# Side-chain replacements in a minibinder designed against hydroxymethylglutaryl-CoA reductase

The target was hydroxymethylglutaryl-CoA reductase from the TACK group, represented by a sequence that may be a single domain.

Target sequence: MAIPYVKGSLKNIDKDGDGVPDHIQFKLVNHIGSGSVYVSRVQVLVNGEDLTENTTFKIGDSPPRPAKAPGYVSSNYGDEILVEIKHNGKIGPGRHKIKLAVESSFGPYVLEFEDTI

Starting binder sequence: QKFDASKLSPKEVAEVKKAIAKLKAEGALSKEEVLEVGKLVAKMEGDDELVERLSSAEKRKKMSSQEIFELQWNLMSNIDAIEKALNQ

Folding the sequences together gives this model.
Amino acid sequence: MAIPYVKGSLKNIDKDGDGVPDHIQFKLVNHIGSGSVYVSRVQVLVNGEDLTENTTFKIGDSPPRPAKAPGYVSSNYGDEILVEIKHNGKIGPGRHKIKLAVESSFGPYVLEFEDTI
Amino acid sequence: QKFDASKLSPKEVAEVKKAIAKLKAEGALSKEEVLEVGKLVAKMEGDDELVERLSSAEKRKKMSSQEIFELQWNLMSNIDAIEKALNQ
């Protein structure tokens, strides 16, 4: 995978502090190289449900940005990419399938992975 | 249609197939592999200008990190179409 998933990084997060997880979080790594690309959006599916509207990603030390928002994305080789998805209730326990479909100026790129919580 | 495998020798076809298998298994190619495979894919595309830019070690040193990033992204984005062309 040119953008590999960090195994074991998929987890539930309780960001609003109400005792119920309200986000899903996982990590990817940039193994493509150092460069910039115009990304029109990143589609995000969790177990087949489209949660793109609820997703942000953060590359290295840059601020988080919405997955649906178009823009230039810059990254160095080895940058960690943090993905957070607002989710109605917790996900799991069990096996979950994640799909990201990147729409970019250099063409599409799709990654899929599964993990357990 | 985008990729014409008749532009490559049988040895060159085998090299691209090996690189695709590595990319699928390991997720990335080294810089040197991206440059060599990028030349072969450029031949398949009929991009004579890019083939010339990738034709020697000296010319490849002029490729920026951005250009190498673009070559790998283009390879990843077209991996199925390239494979289809190689297997015809």

All structures and binding outcomes reported here were computed predictions, and none was measured.

## Step 1: Gln66Arg

Gln66Arg, in helix 5 of the binder, was strongly disfavored by the calculation relative to the starting design, which served as the first baseline. Gln66 had rested against target Ser36, a strand residue, and formed a hydrogen bond to its backbone. With arginine, no reliable binding arrangement was predicted. Arginine can donate hydrogen bonds, but it is longer than glutamine and positively charged, so it may have been unable to meet the strand in the same geometry. Gln66 was retained.

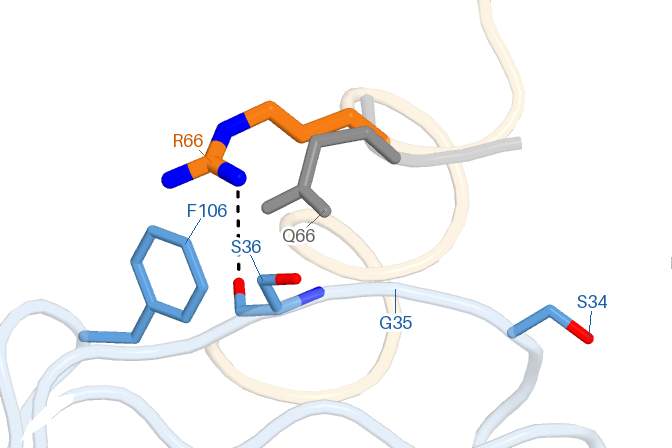
Binder replacement Gln66Arg near target Ser34, Gly35, Ser36 and Phe106, with the old side chain in gray, the new one in orange and target residues in blue. Only one of the repeated predictions is pictured each time, with dashes for its possible hydrogen bonds; the text follows the consensus of the predictions, so the two can differ.

## Step 2: Gln66Ala

The calculation also strongly disfavored Gln66Ala. Alanine removed the amide that had bonded to the backbone of target Ser36, and the binder again could not be placed with confidence. Because a small, uncharged residue fared poorly too, bulk and charge alone were unlikely to explain the sensitivity of this position. Both results suggested a need for the reach and hydrogen bonding of glutamine, which stayed in the baseline.

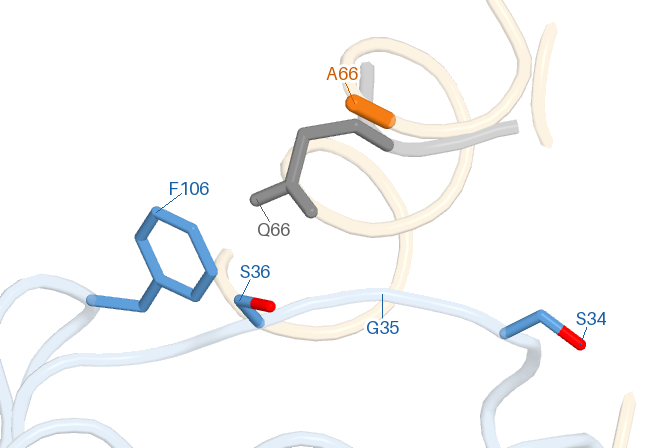
Binder replacement Gln66Ala beside target Ser34, Gly35, Ser36 and Phe106.

## Step 3: Ser77Asn

Ser77Asn, farther along binder helix 5, was disfavored by a wide margin. Ser77 had lain against target Gly107 and Pro108 and hydrogen-bonded to the Pro108 backbone, whereas the variant yielded no dependable model of the complex. Serine can make such a bond where a helix runs very close to its partner. The larger asparagine, although also polar, probably did not fit that gap. The baseline was unchanged.

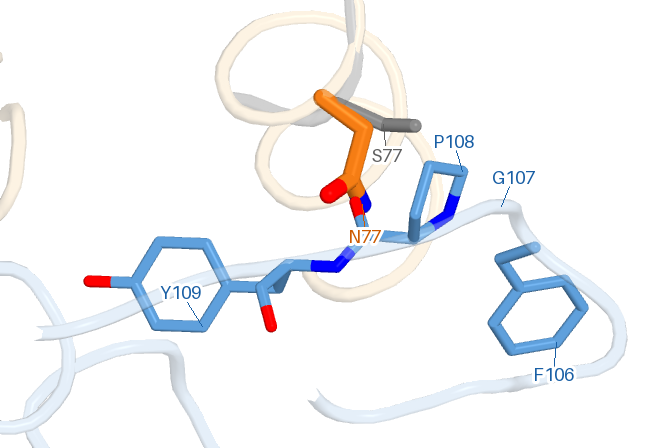
Binder replacement Ser77Asn, with the variant overlaid on the baseline pose, near target Phe106, Gly107, Pro108 and Tyr109.

## Step 4: Val34Ala + Asn74Gln

The binder pair Val34Ala + Asn74Gln was strongly favored by the calculation and became the baseline. In helix 2, Val34 had made no consistent contact with the target, whereas Ala34 packed against target Met1. In helix 5, Asn74 had only grazed target Phe106, and the longer Gln74 settled against it.

Contacts around the target's N-terminus also shifted. Binder Gln72 and Leu75 gained packing with Met1, and binder Leu29 formed a backbone-to-backbone hydrogen bond with it, while the corresponding bond between binder Gly27 and target Ala2 disappeared. Alanine may have made room for Met1, and the extra methylene of glutamine may have helped cover the Phe106 ring. Neither replacement was tested alone, so the gain could not be assigned to either.

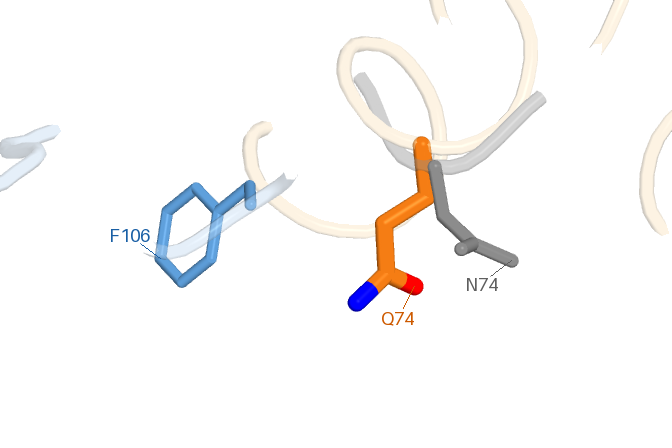
Binder replacement Asn74Gln next to target Phe106.

## Step 5: Gln72Phe

The calculation favored Gln72Phe, which was carried forward. In the baseline, this helix 5 residue had packed against target Met1 and Ile32, and phenylalanine kept the same partners. Both are nonpolar, so an aromatic ring plausibly suited them better than an amide, which is costly to bury without a hydrogen bond. The improvement came even though binder Leu23 lost its contact with Met1.

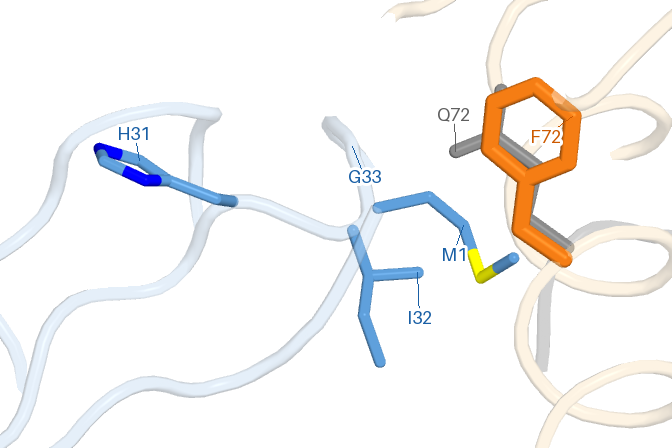
Binder replacement Gln72Phe among target Met1, His31, Ile32 and Gly33.

## Step 6: Ser65Asp

Ser65Asp was neither favored nor disfavored to any clear degree. Binder Ser65, in helix 5, had hydrogen-bonded to the backbone of Ser34 in a target loop, and aspartate made only marginal contact with that residue. Since losing the bond and adding a negative charge had so little effect, the bond appeared to contribute little. The baseline kept Ser65.

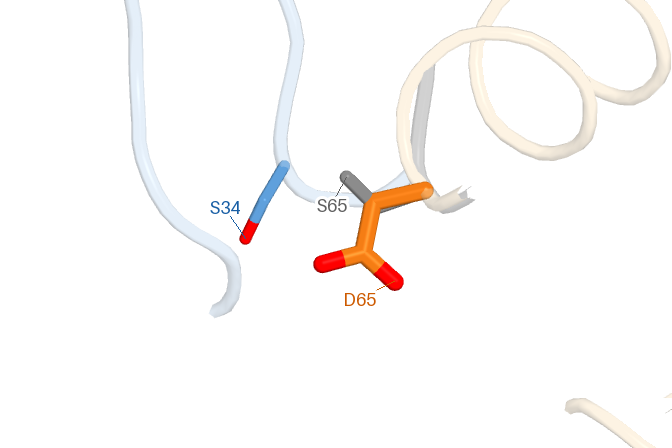
Binder replacement Ser65Asp beside target Ser34.

## Step 7: Phe69Tyr

Phe69Tyr was heavily disfavored by the calculation. From binder helix 5, Phe69 had nestled against the target stretch from Ile32 through Val37, including Gly33 and Gly35, and against Phe106. The tyrosine variant had no trustworthy predicted pose. Glycines allow a flat ring to approach the backbone closely, and such a snug site probably offered neither space nor a suitable partner for an added hydroxyl. Phe69 remained.

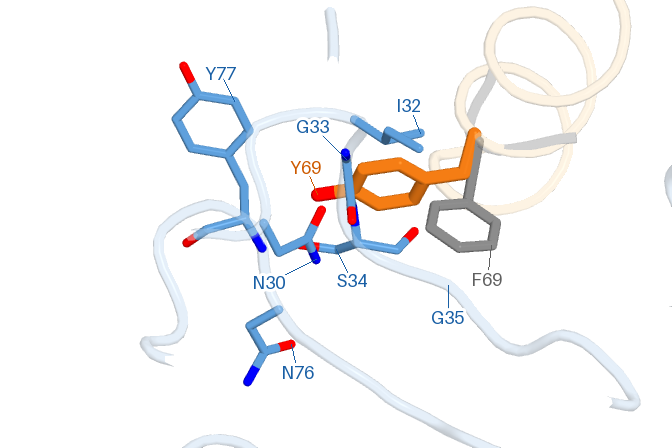
Binder replacement Phe69Tyr, with the variant overlaid on the baseline pose, near target Asn30, Ile32, Gly33, Ser34, Gly35, Asn76 and Tyr77.

## Step 8: Met76Ala

Met76Ala was favored and gave a new baseline. Binder Met76, in helix 5, had touched target Met1 and Tyr109, whereas alanine touched only Tyr109. Elsewhere, binder Leu23 gained packing with target Met1 and Ala2, and the backbone of binder Gly27 formed a hydrogen bond to target His31. The hydrogen bond from binder Leu29 to Met1 was lost, as was the packing of binder Ala34 on Met1.

A smaller side chain thus improved the prediction despite making less contact itself. One interpretation was that methionine had crowded the target's N-terminus, which could then settle against binder helix 1.

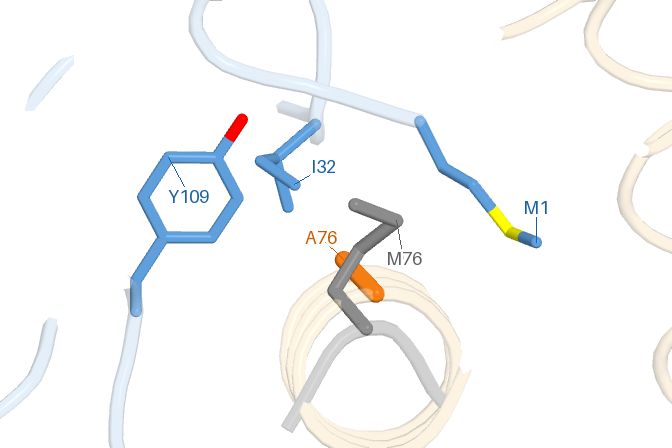
Binder replacement Met76Ala near target Met1, Ile32 and Tyr109.

## Step 9: Ala76Asn

The calculation strongly disfavored Ala76Asn. The binder adopted a different pose, in which residue 76 lay against target Phe106 instead of Tyr109. Asparagine is both larger and more polar than alanine, and its amide was probably hard to accommodate in the tight, largely nonpolar space beside Tyr109. Ala76 was kept.

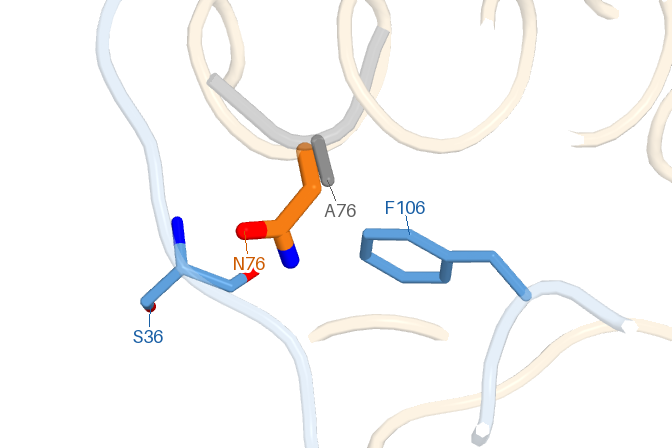
Binder replacement Ala76Asn, with the baseline binder overlaid on the new pose, near target Ser36 and Phe106.

## Step 10: Ala76Tyr

Ala76Tyr was disfavored as well, though less severely. Tyrosine kept the contact with target Tyr109 and reached Ala2 and Ile32, and binder Ser77 also gained packing with Tyr109. However, binder Phe72 lost target Met1, while binder Trp73 lost both its packing with target Ile3 and its hydrogen bond to target Ser104.

The large ring appeared to gain contacts at its neighbors' expense. Taken together, methionine, asparagine and tyrosine suggested that position 76 was best kept small and nonpolar, and alanine stayed in the baseline.

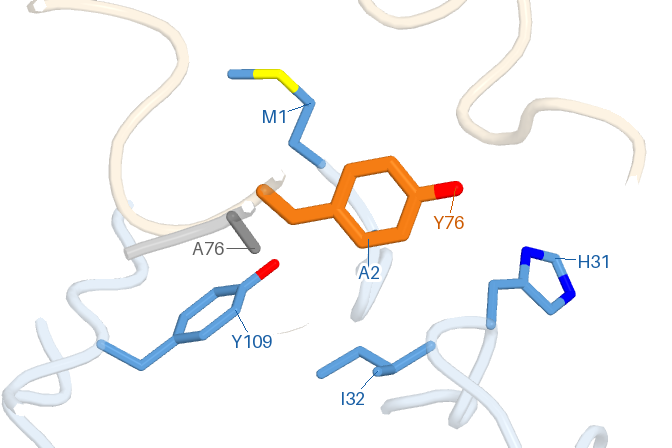
Binder replacement Ala76Tyr among target Met1, Ala2, His31, Ile32 and Tyr109.

## Step 11: Ser65Tyr + Phe72Val

Combining Ser65Tyr + Phe72Val in binder helix 5 was strongly disfavored, and the pair was discarded. In the current baseline, Ser65 had only brushed target Ser34, while Phe72 had covered target Met1 and Ile32. No credible pose emerged for the variant. Valine has less reach than phenylalanine and is less suited to a helix, and tyrosine may have been too bulky beside the Ser34 loop. The earlier tolerance of aspartate at position 65 did not establish that a ring would fit, so either replacement, or both, could have been responsible.

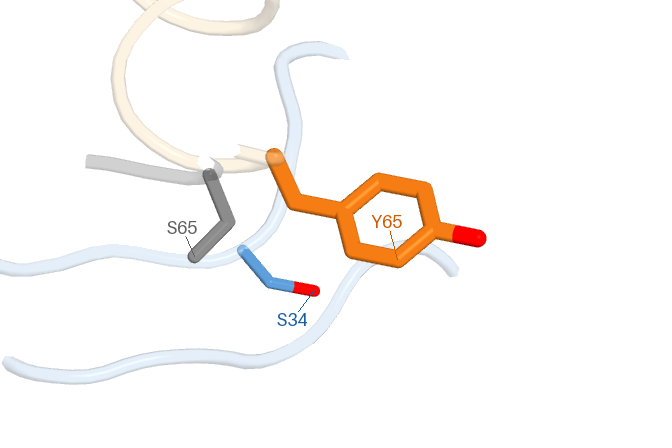
Binder replacement Ser65Tyr, with the variant overlaid on the baseline pose, beside target Ser34.

## Step 12: Ile82Val

Ile82Val, although a conservative replacement, was strongly disfavored by the calculation. Neither side chain at this position in binder helix 5 had a persistent contact with the target, yet the predicted pose changed. The interface contacts did not explain the result, and an effect on the binder's internal packing was only a possibility. The baseline retained Ile82.

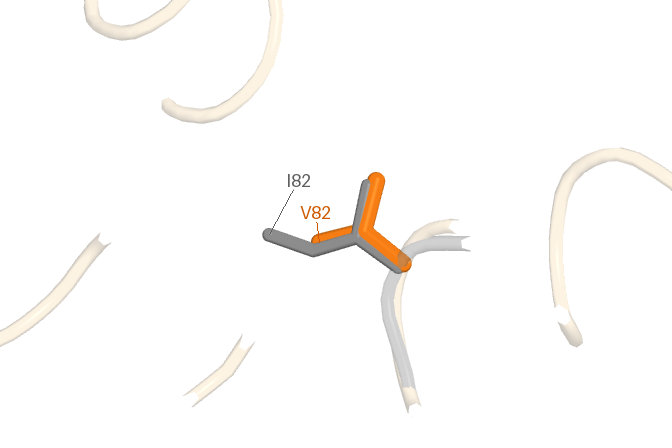
Binder replacement Ile82Val, with the baseline binder overlaid on the new pose and no target residue near enough to be drawn.

## Step 13: Glu70Ala

The calculation was essentially indifferent to Glu70Ala. Both side chains packed against target Phe106 from binder helix 5, although binder Ser77 lost its contact with target Gly107 in the variant. The carboxylate therefore seemed dispensable, with the part of the residue nearest the helix sufficient to touch the ring. In the absence of a gain, Glu70 was kept.

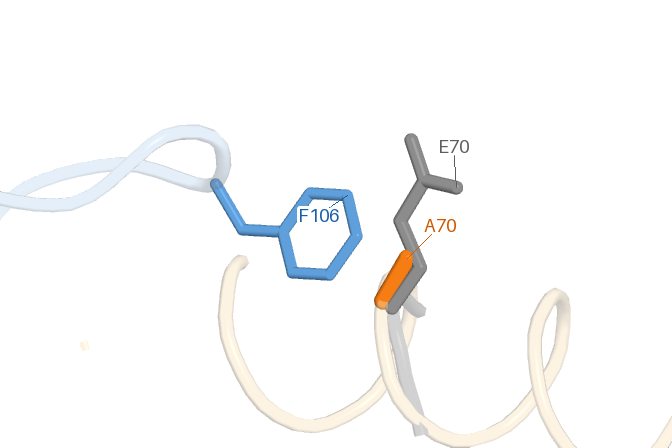
Binder replacement Glu70Ala next to target Phe106.

## Step 14: Gln66Asp

Gln66Asp was sharply disfavored and was not adopted. Binder Gln66 had still hydrogen-bonded to the backbone of target Ser36 in the baseline, and with aspartate the predicted placement became unreliable. Aspartate is shorter than glutamine, negatively charged and normally unable to donate a hydrogen bond. Together with the arginine and alanine results, this supported the inference that the site needed a neutral amide at the right distance from the strand.

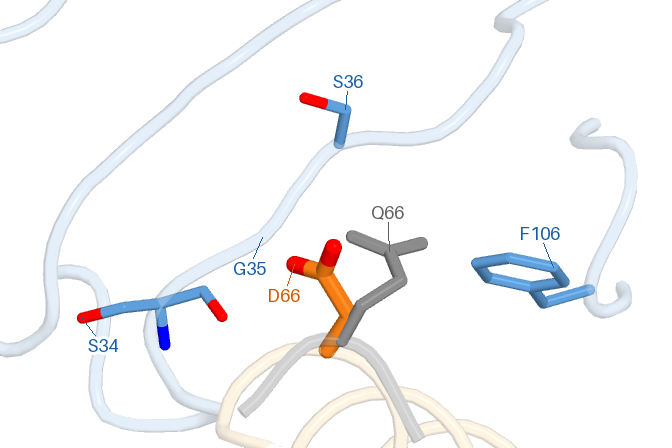
Binder replacement Gln66Asp, with the variant overlaid on the baseline pose, near target Ser34, Gly35, Ser36 and Phe106.

## Step 15: Leu23Met

The calculation strongly disfavored Leu23Met, in binder helix 1. Leucine had packed against target Met1 and Ala2, whereas methionine made no stable target contact and the binder took up another pose. Both residues are hydrophobic and similar in size, so shape was the likelier cause: branched leucine may have supported the target's N-terminus better than a flexible, unbranched chain. Leu23 stayed.

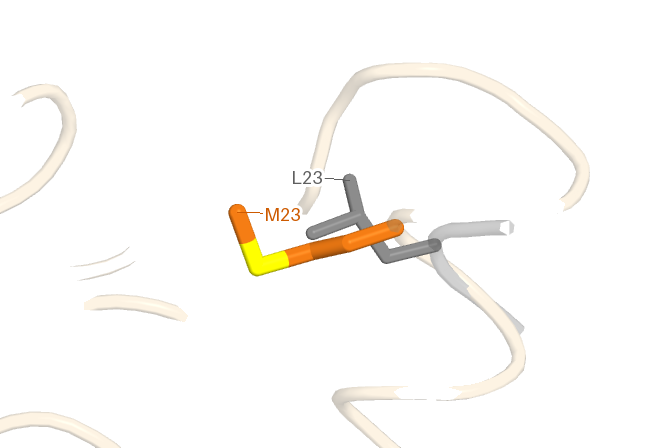
Binder replacement Leu23Met, with the baseline binder overlaid on the new pose and no target residue near enough to be drawn.

## Step 16: Trp73Val

Trp73Val was disfavored by a large margin, leaving the baseline intact. From binder helix 5, Trp73 had packed against target Ile3, Val37, Ser104, Phe106 and Tyr109, with hydrogen bonds to Ser104 and the Gly107 backbone. Valine reached only Ile32 and Phe106 and made neither bond. Binder Phe69 also lost target Phe106, and binder Ser77 lost its packing with target Pro108. The indole had evidently filled a broad, mostly nonpolar site that valine could not span, and it may have held its neighbors in position.

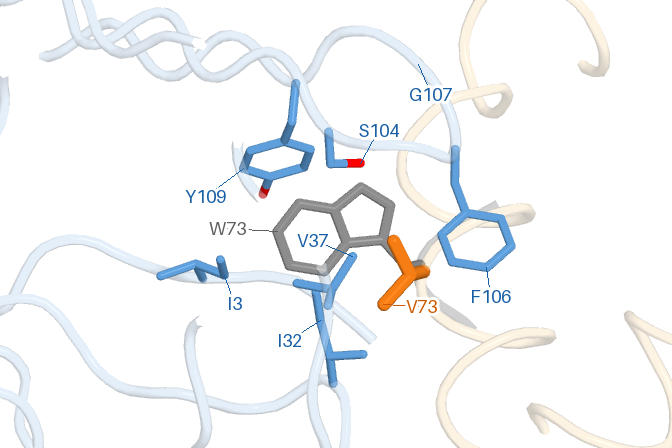
Binder replacement Trp73Val among target Ile3, Ile32, Val37, Ser104, Phe106, Gly107 and Tyr109.

## Final design

The best design was the baseline established in step 8, carrying Val34Ala + Gln72Phe + Asn74Gln + Met76Ala. It was strongly favored by the calculation over the starting design, and its interface was predicted with confidence.

Final binder sequence: QKFDASKLSPKEVAEVKKAIAKLKAEGALSKEEALEVGKLVAKMEGDDELVERLSSAEKRKKMSSQEIFELFWQLASNIDAIEKALNQ

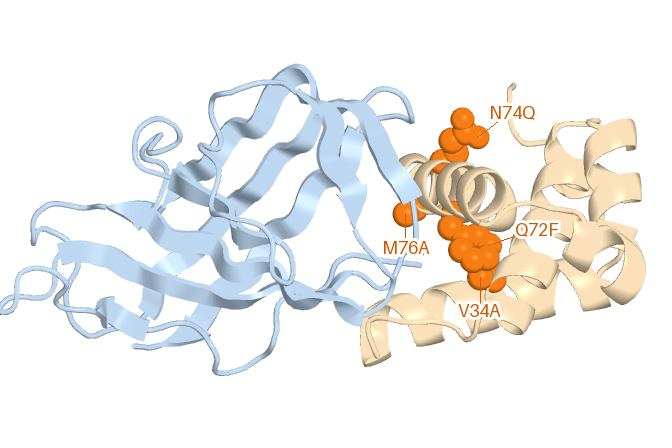
The whole final complex, with the target in pale blue, the binder in pale orange and the side chains that differ from the start as orange spheres.

## What the predictions favored against this target

The predictions favored an interface carried mainly by binder helix 5, with aromatic side chains at its center. Phe69 lay along the target's Ile32 to Val37 stretch, Phe72 covered target Met1 and Ile32, and Trp73 combined broad packing with hydrogen bonds to target Ser104 and Gly107. On either side, the preferred binder residues were polar and precisely sized: Gln66 for the target's Ser36 backbone and Ser77 for its Pro108 backbone.

Near the target's N-terminus, the calculation preferred a small, nonpolar binder residue at position 76, facing target Tyr109, and leucine at position 23, against target Met1 and Ala2. Binder Ala34 and Gln74 were supported only as a pair, and only Gln74 still touched the target, at Phe106, in the final model. Positions 65 and 70 tolerated aspartate and alanine, respectively, without benefit.

The predictions argued against adding a hydroxyl at binder position 69, shrinking Trp73, enlarging residues 76 or 77, and exchanging Gln66 for a charged or short side chain. Even the modest replacements Leu23Met and Ile82Val altered the modelled pose, so neither chemical similarity nor a lack of target contact guaranteed that a replacement would be tolerated.